# A nanobody against a DUF559 domain, substitution by substitution

A tyrosine projecting from a helix was the landmark of this site, with acidic side chains and a short hydrophobic stretch of another helix nearby. The target was a DUF559 domain-containing protein from Lacibacter luteus, and the binder was a 116-residue nanobody. All structures and binding changes described here came from computation on modelled complexes, and none was measured.

Target sequence: MFEGANPIVFELAKELRRNMTVAEQKLWSHLKQGIGGFKFRRQHPLKNYIADFYCHKLKFVIEADGGIHNKPEVKEYDAIREQNLNEWGYEVVRFTNEQIFKDEEKVIRRIADIIDELKNKR

Starting nanobody: EVKLVESGGGLVQPGGSLRLSCAASGSLSSFSSIGWYRQTPGKQRDLVADITSSGTPDYGDSVKGRFTISRDNTKNTVYLQMNSLKPEDTAVYYCYGLRGSRLLYWGQGTQVTVSS

Predicted complex (target, then binder):
């Protein structure tokens, strides 16, 4: 629960969970049972943002980026969003849809490596 | 930099009408969903209405039949026609927009006051 969270973000997140993209579905198939004992949630509100996948215990955000994220105004949005999330203590990693489809095993290994790094930070 | 700017709020008597506008600085067609929520003093925020890029509207239970949401892509503007207004509709009305799966944009809010 986040103070000042906009309740419409929760309603939007609920709808998005029912309509995940194919790339998100592929990632979720690996994350839904957890990795290394760390549970992930999908389409999770963080203040006025929605995280594609979120592990609360590690404050770890994973994102699947489709082609819209190549647009300059979206790159600017993403940079500000990531800066805010980092300032709030979240670690953010983003993968393109192409990486998820083409290099799925590398993506999962990278996620596991980051989890190992984060769990060793005290 | 996409901005949403609300207008059209004000004071109206019970049973009256108002039309709110939400102007987007970028292309409205890039929003998968755009709409309105409201904040009533001392109460939780609630969904008023939103409309998809294909034109499919959705309404909160408390406003169904009284409010109509529409979009004009040539003006990059979403409208909320509010009819049969009641004192419980008094709130700050906020525009919001969703692009893709997680890009959220918020307006500044416009006050609607319904009082006799």
């Amino acid at each position: 629960m986040f103070e000042g969270a906009n309740p419409i973000v929760f309603e939007l997140a609920k709808e998005l969970r029912r309509n995940m993209t194919v790339a998100e579905q592929k990632l979720w198939s690996h994350l839904k049972q957890g990795i290394g004992g760390f549970k992930f949630r999908r389409q999770h509100p963080l203040k006025n943002y929605i995280a594609d996948f979120y592990c609360h215990k590690l404050k770890f955000v994973i994102e699947a980026d489709g082609g819209i994220h190549n647009k300059p105004e979206v790159k600017e949005y993403d940079a500000i969003r990531e800066q805010n999330l980092n300032e709030w203590g979240y670690e953010v990693v983003r993968f393109t849809n192409e990486q998820i489809f083409k290099d799925e095993e590398k993506v999962i290994r990278r996620i596991a490596d980051i989890i190992d790094e984060l769990k060793n930070k005290r | 930099e996409v901005k949403l700017v609300e207008s059209g709020g004000g004071l109206v008597q019970p049973g009256g009408s108002l039309r709110l506008s939400c102007a987007a600085s970028g292309s409205l067609s890039s929003f998968s969903s755009i709409g309105w929520y409201r904040q009533t003093p001392g109460k939780q925020r609630d969904l008023v209405a939103d409309i998809t890029s294909s034109g499919t509207p959705d309404y909160g239970d408390s406003v169904k039949g009284r409010f109509t949401i529409s979009r004009d892509n040539t003006k990059n503007t979403v409208y909320l026609q509010m009819n049969s207004l009641k004192p419980e509709d008094t709130a700050v009305y906020y525009c919001y927009g969703l692009r893709g799966s997680r890009l959220l944009y918020w307006g500044q809010g416009t006050q609607v006051t319904v009082s006799s």

Residues are numbered sequentially along each chain, without an antibody numbering scheme. At the start, the binder's CDR3 loop supplied most of the interface. Its R99, L103, L104 and Y105 engaged the region around the landmark, target Y77, while its R102 reached the target's acidic D52, E63 and D65. Binder Y37, L47, Y96 and W106 gathered around target I8. Each variant was built on, and compared with, the best design up to that point, called the baseline.

## P57T + S101R + L103E

With P57T + S101R + L103E, predicted affinity was much higher, and the variant became the baseline. In CDR3, S101 had made a hydrogen bond to target E24. The longer, positively charged arginine formed a salt bridge there, hydrogen-bonded to the backbone of target N19 and lay against L16 and T21. Binder residue 103 left target H69, V74 and Y77 for Y49, while CDR2 position 57 had no steady contact before or after.

The pose also shifted, bringing binder V2 and R99 against target Y77 and pairing the backbones of binder R102 and target I50. The new arginine was a plausible contributor, but the gain belonged to the combination.

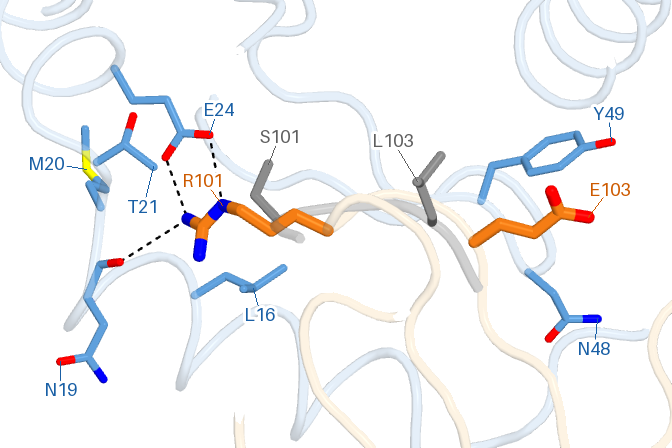
S101R and L103E near target L16, N19, T21, E24 and Y49, with old side chains in gray, new ones in orange and target residues in blue. In every panel, a dashed line is a polar contact in that particular model; the discussion ignores those that don't recur across predictions.

## S30L

S30L was predicted to be beneficial and was carried forward. The CDR1 serine had only grazed target E73, whereas leucine rested against it, and binder R99 gained a salt bridge with target D78. The larger side chain probably helped by covering more surface, since even glutamate offers a nonpolar stem.

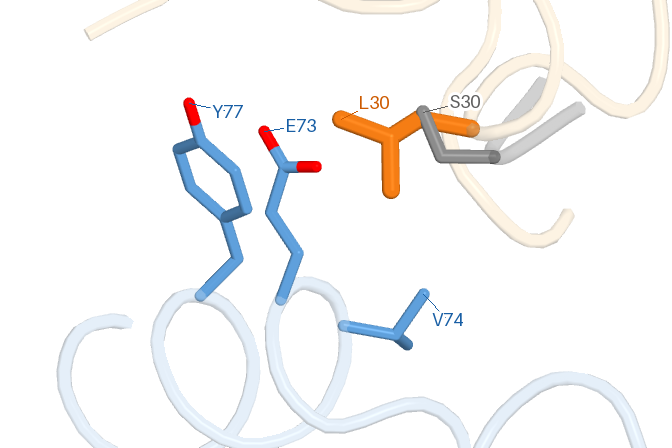
S30L beside target E73, V74 and Y77.

## S29Y + R101E + R102Q

Computed binding went down sharply with S29Y + R101E + R102Q, and the baseline stood. The binder could not be placed reliably, so only the former contacts offered clues. CDR1 residue S29 had merely brushed target I68, but both arginines had engaged carboxylates. Glutamate at 101 would have faced the like charge of target E24, and neutral glutamine at 102 could not have kept the salt bridges with D52, E63 and D65.

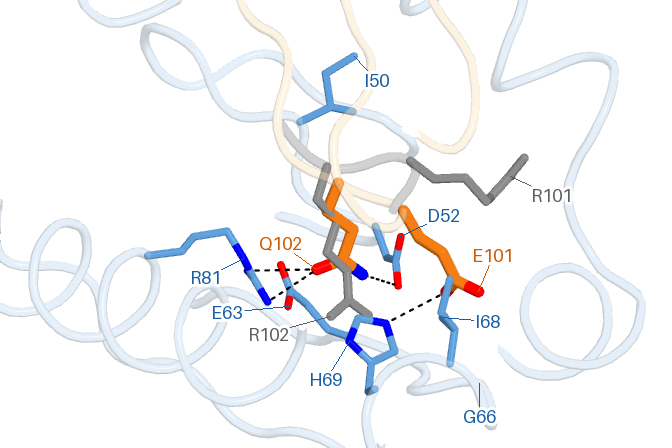
R102Q and R101E, shown with target I50, D52, E63 and R81.

## S27F + G100S + R101P + R102I

S27F + G100S + R101P + R102I was predicted to be strongly deleterious and was discarded, with no dependable pose emerging. Binder S27 had made no steady contact, and G100 had only skimmed target H69. Both arginine charges were again removed. Replacing glycine and adding proline may also have restricted the CDR3 backbone.

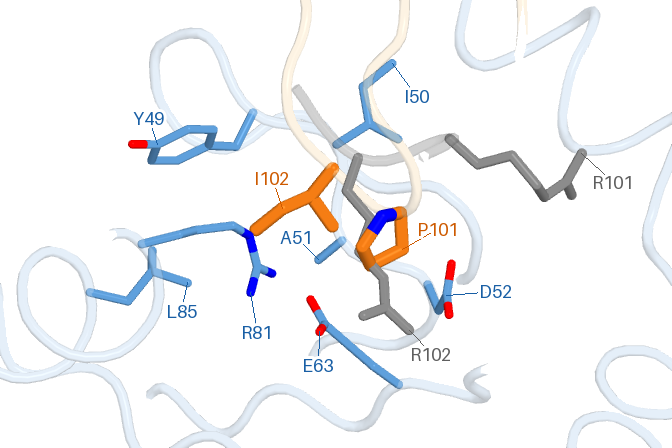
R102I and R101P, shown with target I50, D52, E63 and R81.

## S27P + L30Y + R102G

For S27P + L30Y + R102G, predicted affinity was far lower, so the baseline was retained. The geometry of the complex was uncertain. Binder R101 remained, but glycine at 102 left nothing to reach the target's acidic cluster. The CDR1 substitutions, one replacing the leucine that had rested on target E73, could also have contributed.

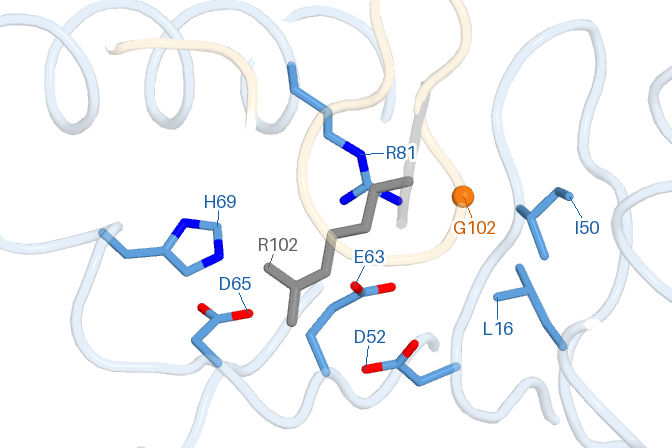
R102G, shown with target D52, E63, D65 and R81.

## R102F + E103Y + L104M

The modelled interface deteriorated severely with R102F + E103Y + L104M, which gave no trustworthy pose and was set aside. Phenylalanine offered no charge to the target carboxylates. The adjoining substitutions altered binder E103, which had touched target Y49, and L104, which had contacted N6, I8 and V9 and paired its backbone with N48.

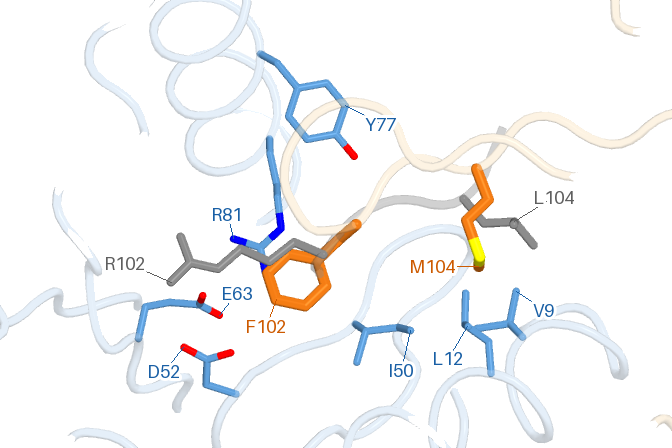
R102F and L104M, shown with target V9, L12, D52 and E63.

## L98I + R101Y + R102L

L98I + R101Y + R102L was expected to reduce affinity greatly and was not kept. No convincing arrangement was found. Isoleucine retained the hydrophobic character of binder L98, which had met target L16, but tyrosine and leucine removed the positive charges facing target E24 and the cluster around D52.

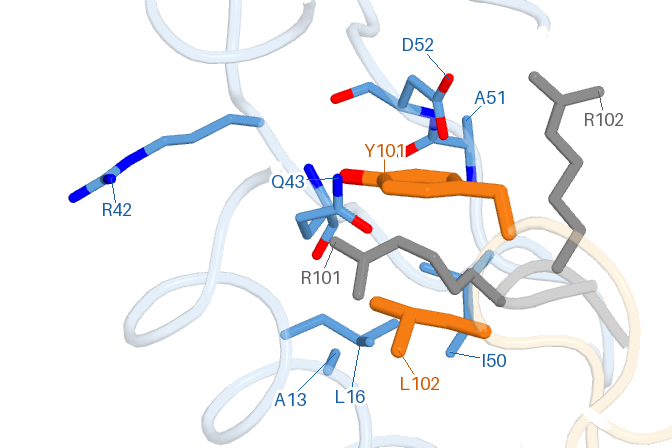
R102L and R101Y laid onto the earlier design's pose, with target L16, Q43, I50 and D52.

## R99F + R101Y + R102N

With R99F + R101Y + R102N, computed binding fell steeply and the baseline was unchanged. The binder's position was again unresolved. These substitutions removed the CDR3 arginines that had paired with target D78, E24 and the D52 cluster, probably costing much of the loop's electrostatic attraction to the site.

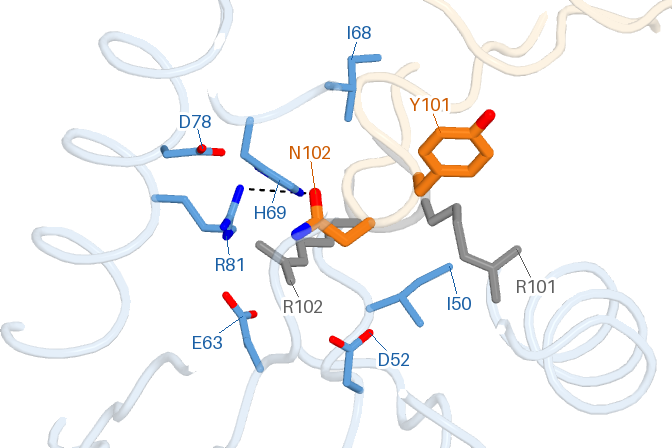
R102N and R101Y, shown with target D52, E63, D78 and R81.

## R102N

R102N alone was predicted to be highly deleterious and was rejected. Even this single substitution left no reliable pose. The arginine had bridged to target D52, E63 and D65 and hydrogen-bonded to the backbone of A64, despite lying near the like charges of target R81 and R94. Asparagine is shorter and neutral, and this baseline apparently depended on the arginine's reach, its charge or both.

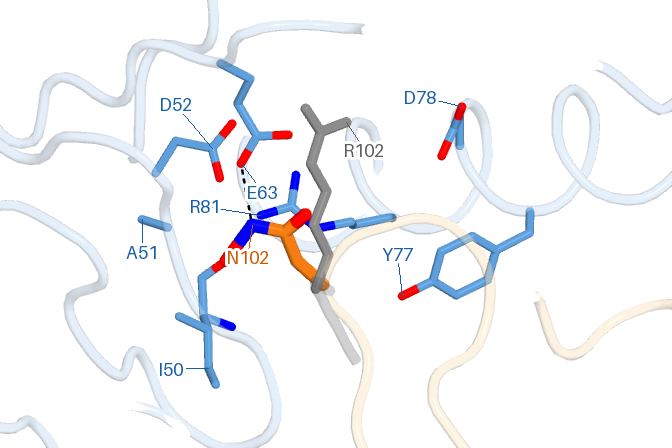
R102N, shown with target I50, D52, E63 and R81.

## L98W

Predicted affinity was much lower with L98W, so leucine stayed. The tryptophan extended this CDR3 position's contact from target L16 to L12 and I50, and binder W106 gained V9. However, binder V2 left target Y77, and binder R45 lost a hydrogen bond to target N6. The bulky ring may have disturbed how the nanobody sat, although the contacts did not fully explain so large a loss.

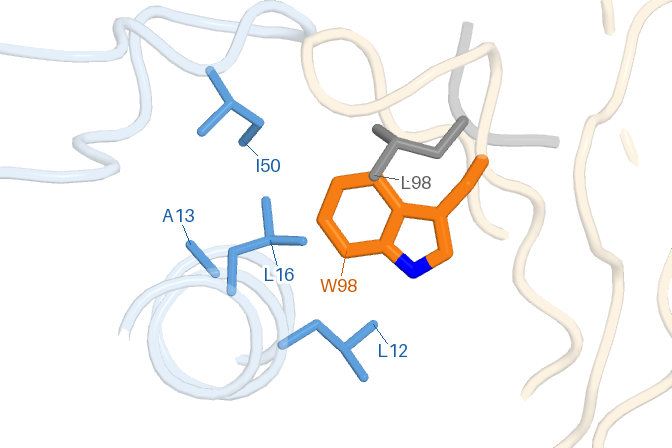
L98W among target L12, A13, L16 and I50.

## S33I + R99Y + R102N + L104V

S33I + R99Y + R102N + L104V was expected to enhance affinity and became the new baseline. In CDR1, isoleucine reached target L12, where serine had made no steady contact. Y99 gave up the salt bridge to target D78 but lay against V74 and Y77. V104 exchanged target N6 and I8 for L12 and I50, keeping V9 and the backbone bond to N48.

Binder N102 preserved the backbone pairing with target I50 and hydrogen-bonded to D52, without the arginine's like-charge approach to R81 and R94. An unfavorable approach of binder D50 to target E15 also disappeared. R102N had been deleterious alone, so its effect depended on context. Added hydrophobic contact may have compensated for the lost salt bridges, though no single substitution could be credited.

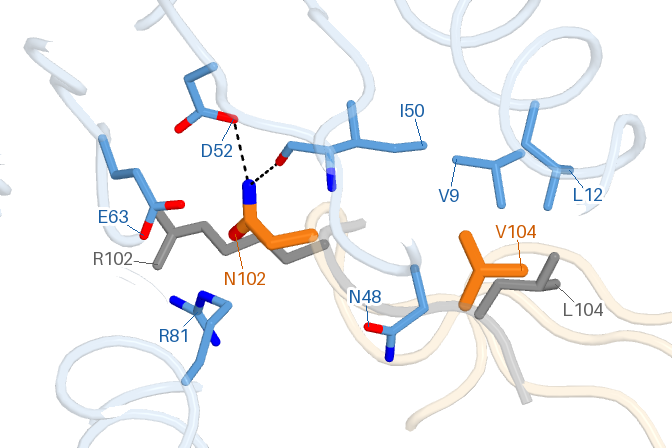
R102N and L104V with target V9, L12, N48, I50 and D52.

## I33V + Y96K + N102S

I33V + Y96K + N102S made the modelled interface deteriorate badly and was dropped. No pose could be assigned with confidence. Valine shortened the binder side chain that touched target L12, lysine put a charge where Y96 had covered target I8 and L12, and serine might have fallen short of target D52. Any of these could have mattered.

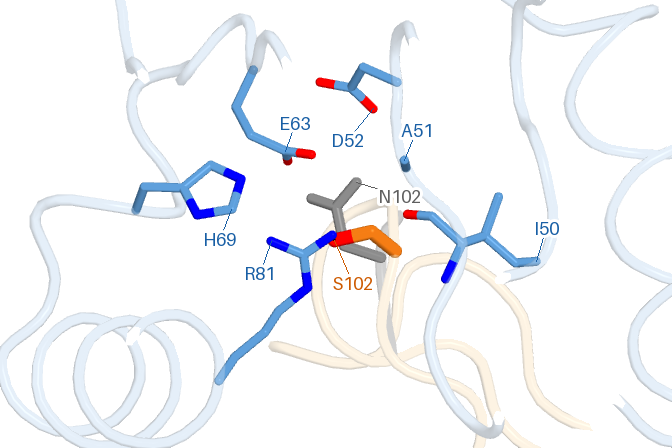
N102S, shown with target I50, D52, E63 and R81.

## G100L

G100L was predicted to be neutral, and glycine was retained. Where the CDR3 glycine had scarcely met target I68, leucine contacted I68, V74 and Y77. Binder E103 also gained a hydrogen bond to Y77, but binder E1 and V2 lost their hold on that tyrosine. The gains and losses seemed to cancel.

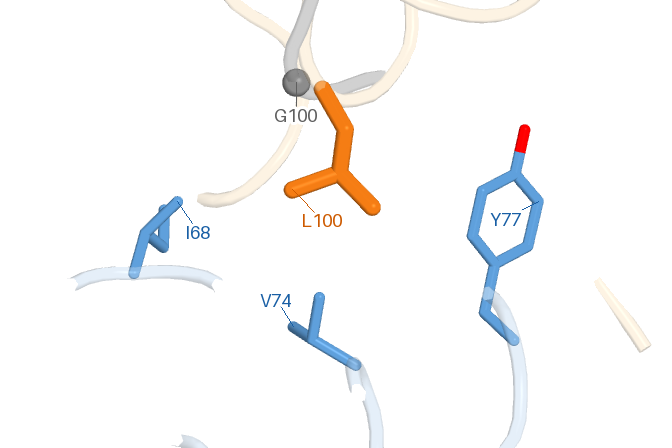
G100L against target I68, V74 and Y77.

## S32N + I34V + D58K

Computed binding went up with S32N + I34V + D58K, and all three substitutions were carried forward. CDR1 positions 32 and 34 had no steady target contact in either form. In CDR2, the aspartate had also made none, but K58 formed a salt bridge with target E15. Binder Y99 gained a hydrogen bond to target E73, and binder E103 settled against target R81, though near the like charge of D78. The charge reversal was the most direct explanation, but it was not tested alone.

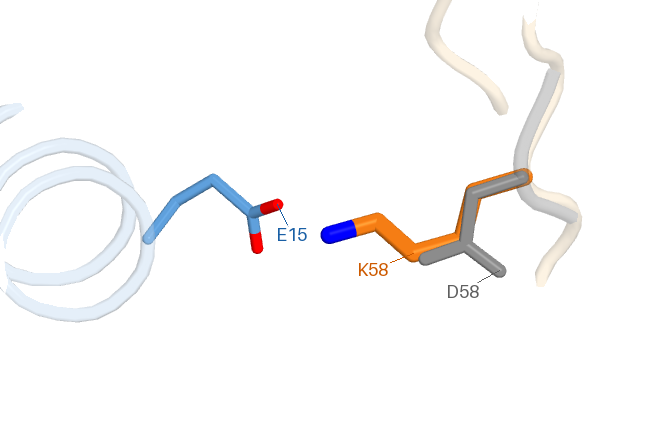
D58K beside target E15.

## R101N

With R101N, predicted affinity was lower, so the arginine stayed. Asparagine still touched target L16 but lost the salt bridge with E24, the backbone bond to N19 and the contact with T21. Binder Y99 and E103 also lost their recently gained contacts. This isolated substitution suggested that a long, positive side chain suited position 101.

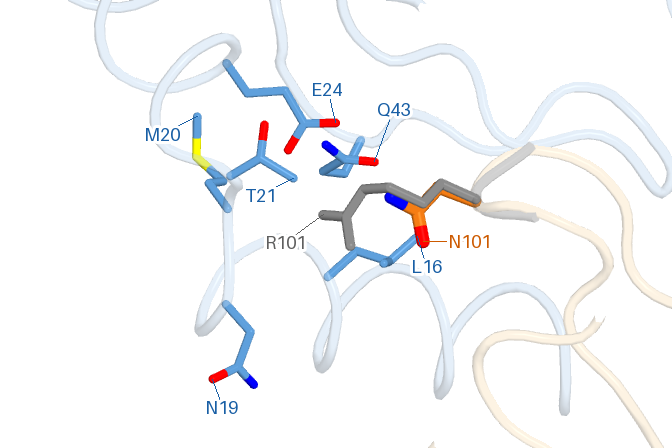
R101N near target L16, N19, T21 and E24.

## I33K

I33K left computed binding essentially unchanged and was not adopted. Lysine traded the isoleucine's contact with target L12 for a salt bridge with E15, while binder D50 came unfavorably close to that same glutamate. With binder K58 already paired to E15 in the baseline, a further positive charge may have offered little more than the hydrophobic contact it replaced.

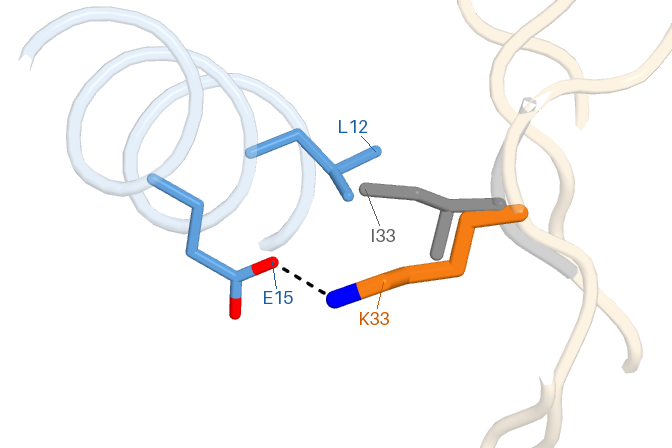
I33K near target L12 and E15.

## The resulting design

The best design was the baseline reached with S32N + I34V + D58K. It also carried S30L, S33I, P57T, R99Y, S101R, R102N, L103E and L104V. Its predicted affinity was far higher than that of the starting nanobody, and its interface was modelled with confidence.

Final nanobody: EVKLVESGGGLVQPGGSLRLSCAASGSLSLFNIVGWYRQTPGKQRDLVADITSSGTTKYGDSVKGRFTISRDNTKNTVYLQMNSLKPEDTAVYYCYGLYGRNEVYWGQGTQVTVSS

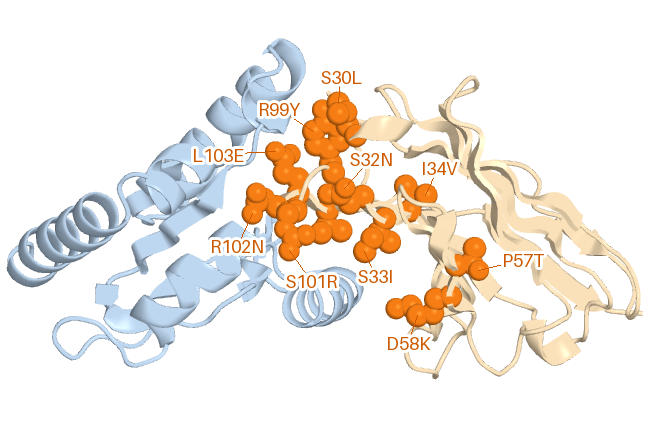
The whole final complex, with the target in pale blue, the binder in pale orange and side chains that differ from the start as orange spheres.

## What the predictions favored

The predictions favored hydrophobic cover for the target helix bearing I8, V9, L12 and L16, supplied by binder I33, Y37, L47, Y96, L98 and V104. Around target Y77 they favored binder V2 and the aromatic Y99, with a leucine at 30 near target I68 and K71. Binder residues 102 and 104 secured CDR3 through backbone bonds to target I50 and N48.

Positive charge was favored opposite the target's glutamates, most clearly as arginine at 101 for E24 and probably as lysine at 58 for E15. Position 102 did best with a polar partner for target D52: arginine, or asparagine when accompanied by the substitutions at 33, 99 and 104.

The computed results argued against shortening and neutralizing R101, removing R102 without compensation and placing tryptophan at 98. Lysine at 96 was suspect, though tested only in combination. Extra contacts at 100 or a new charge at 33 brought no predicted benefit when existing contacts were given up in exchange.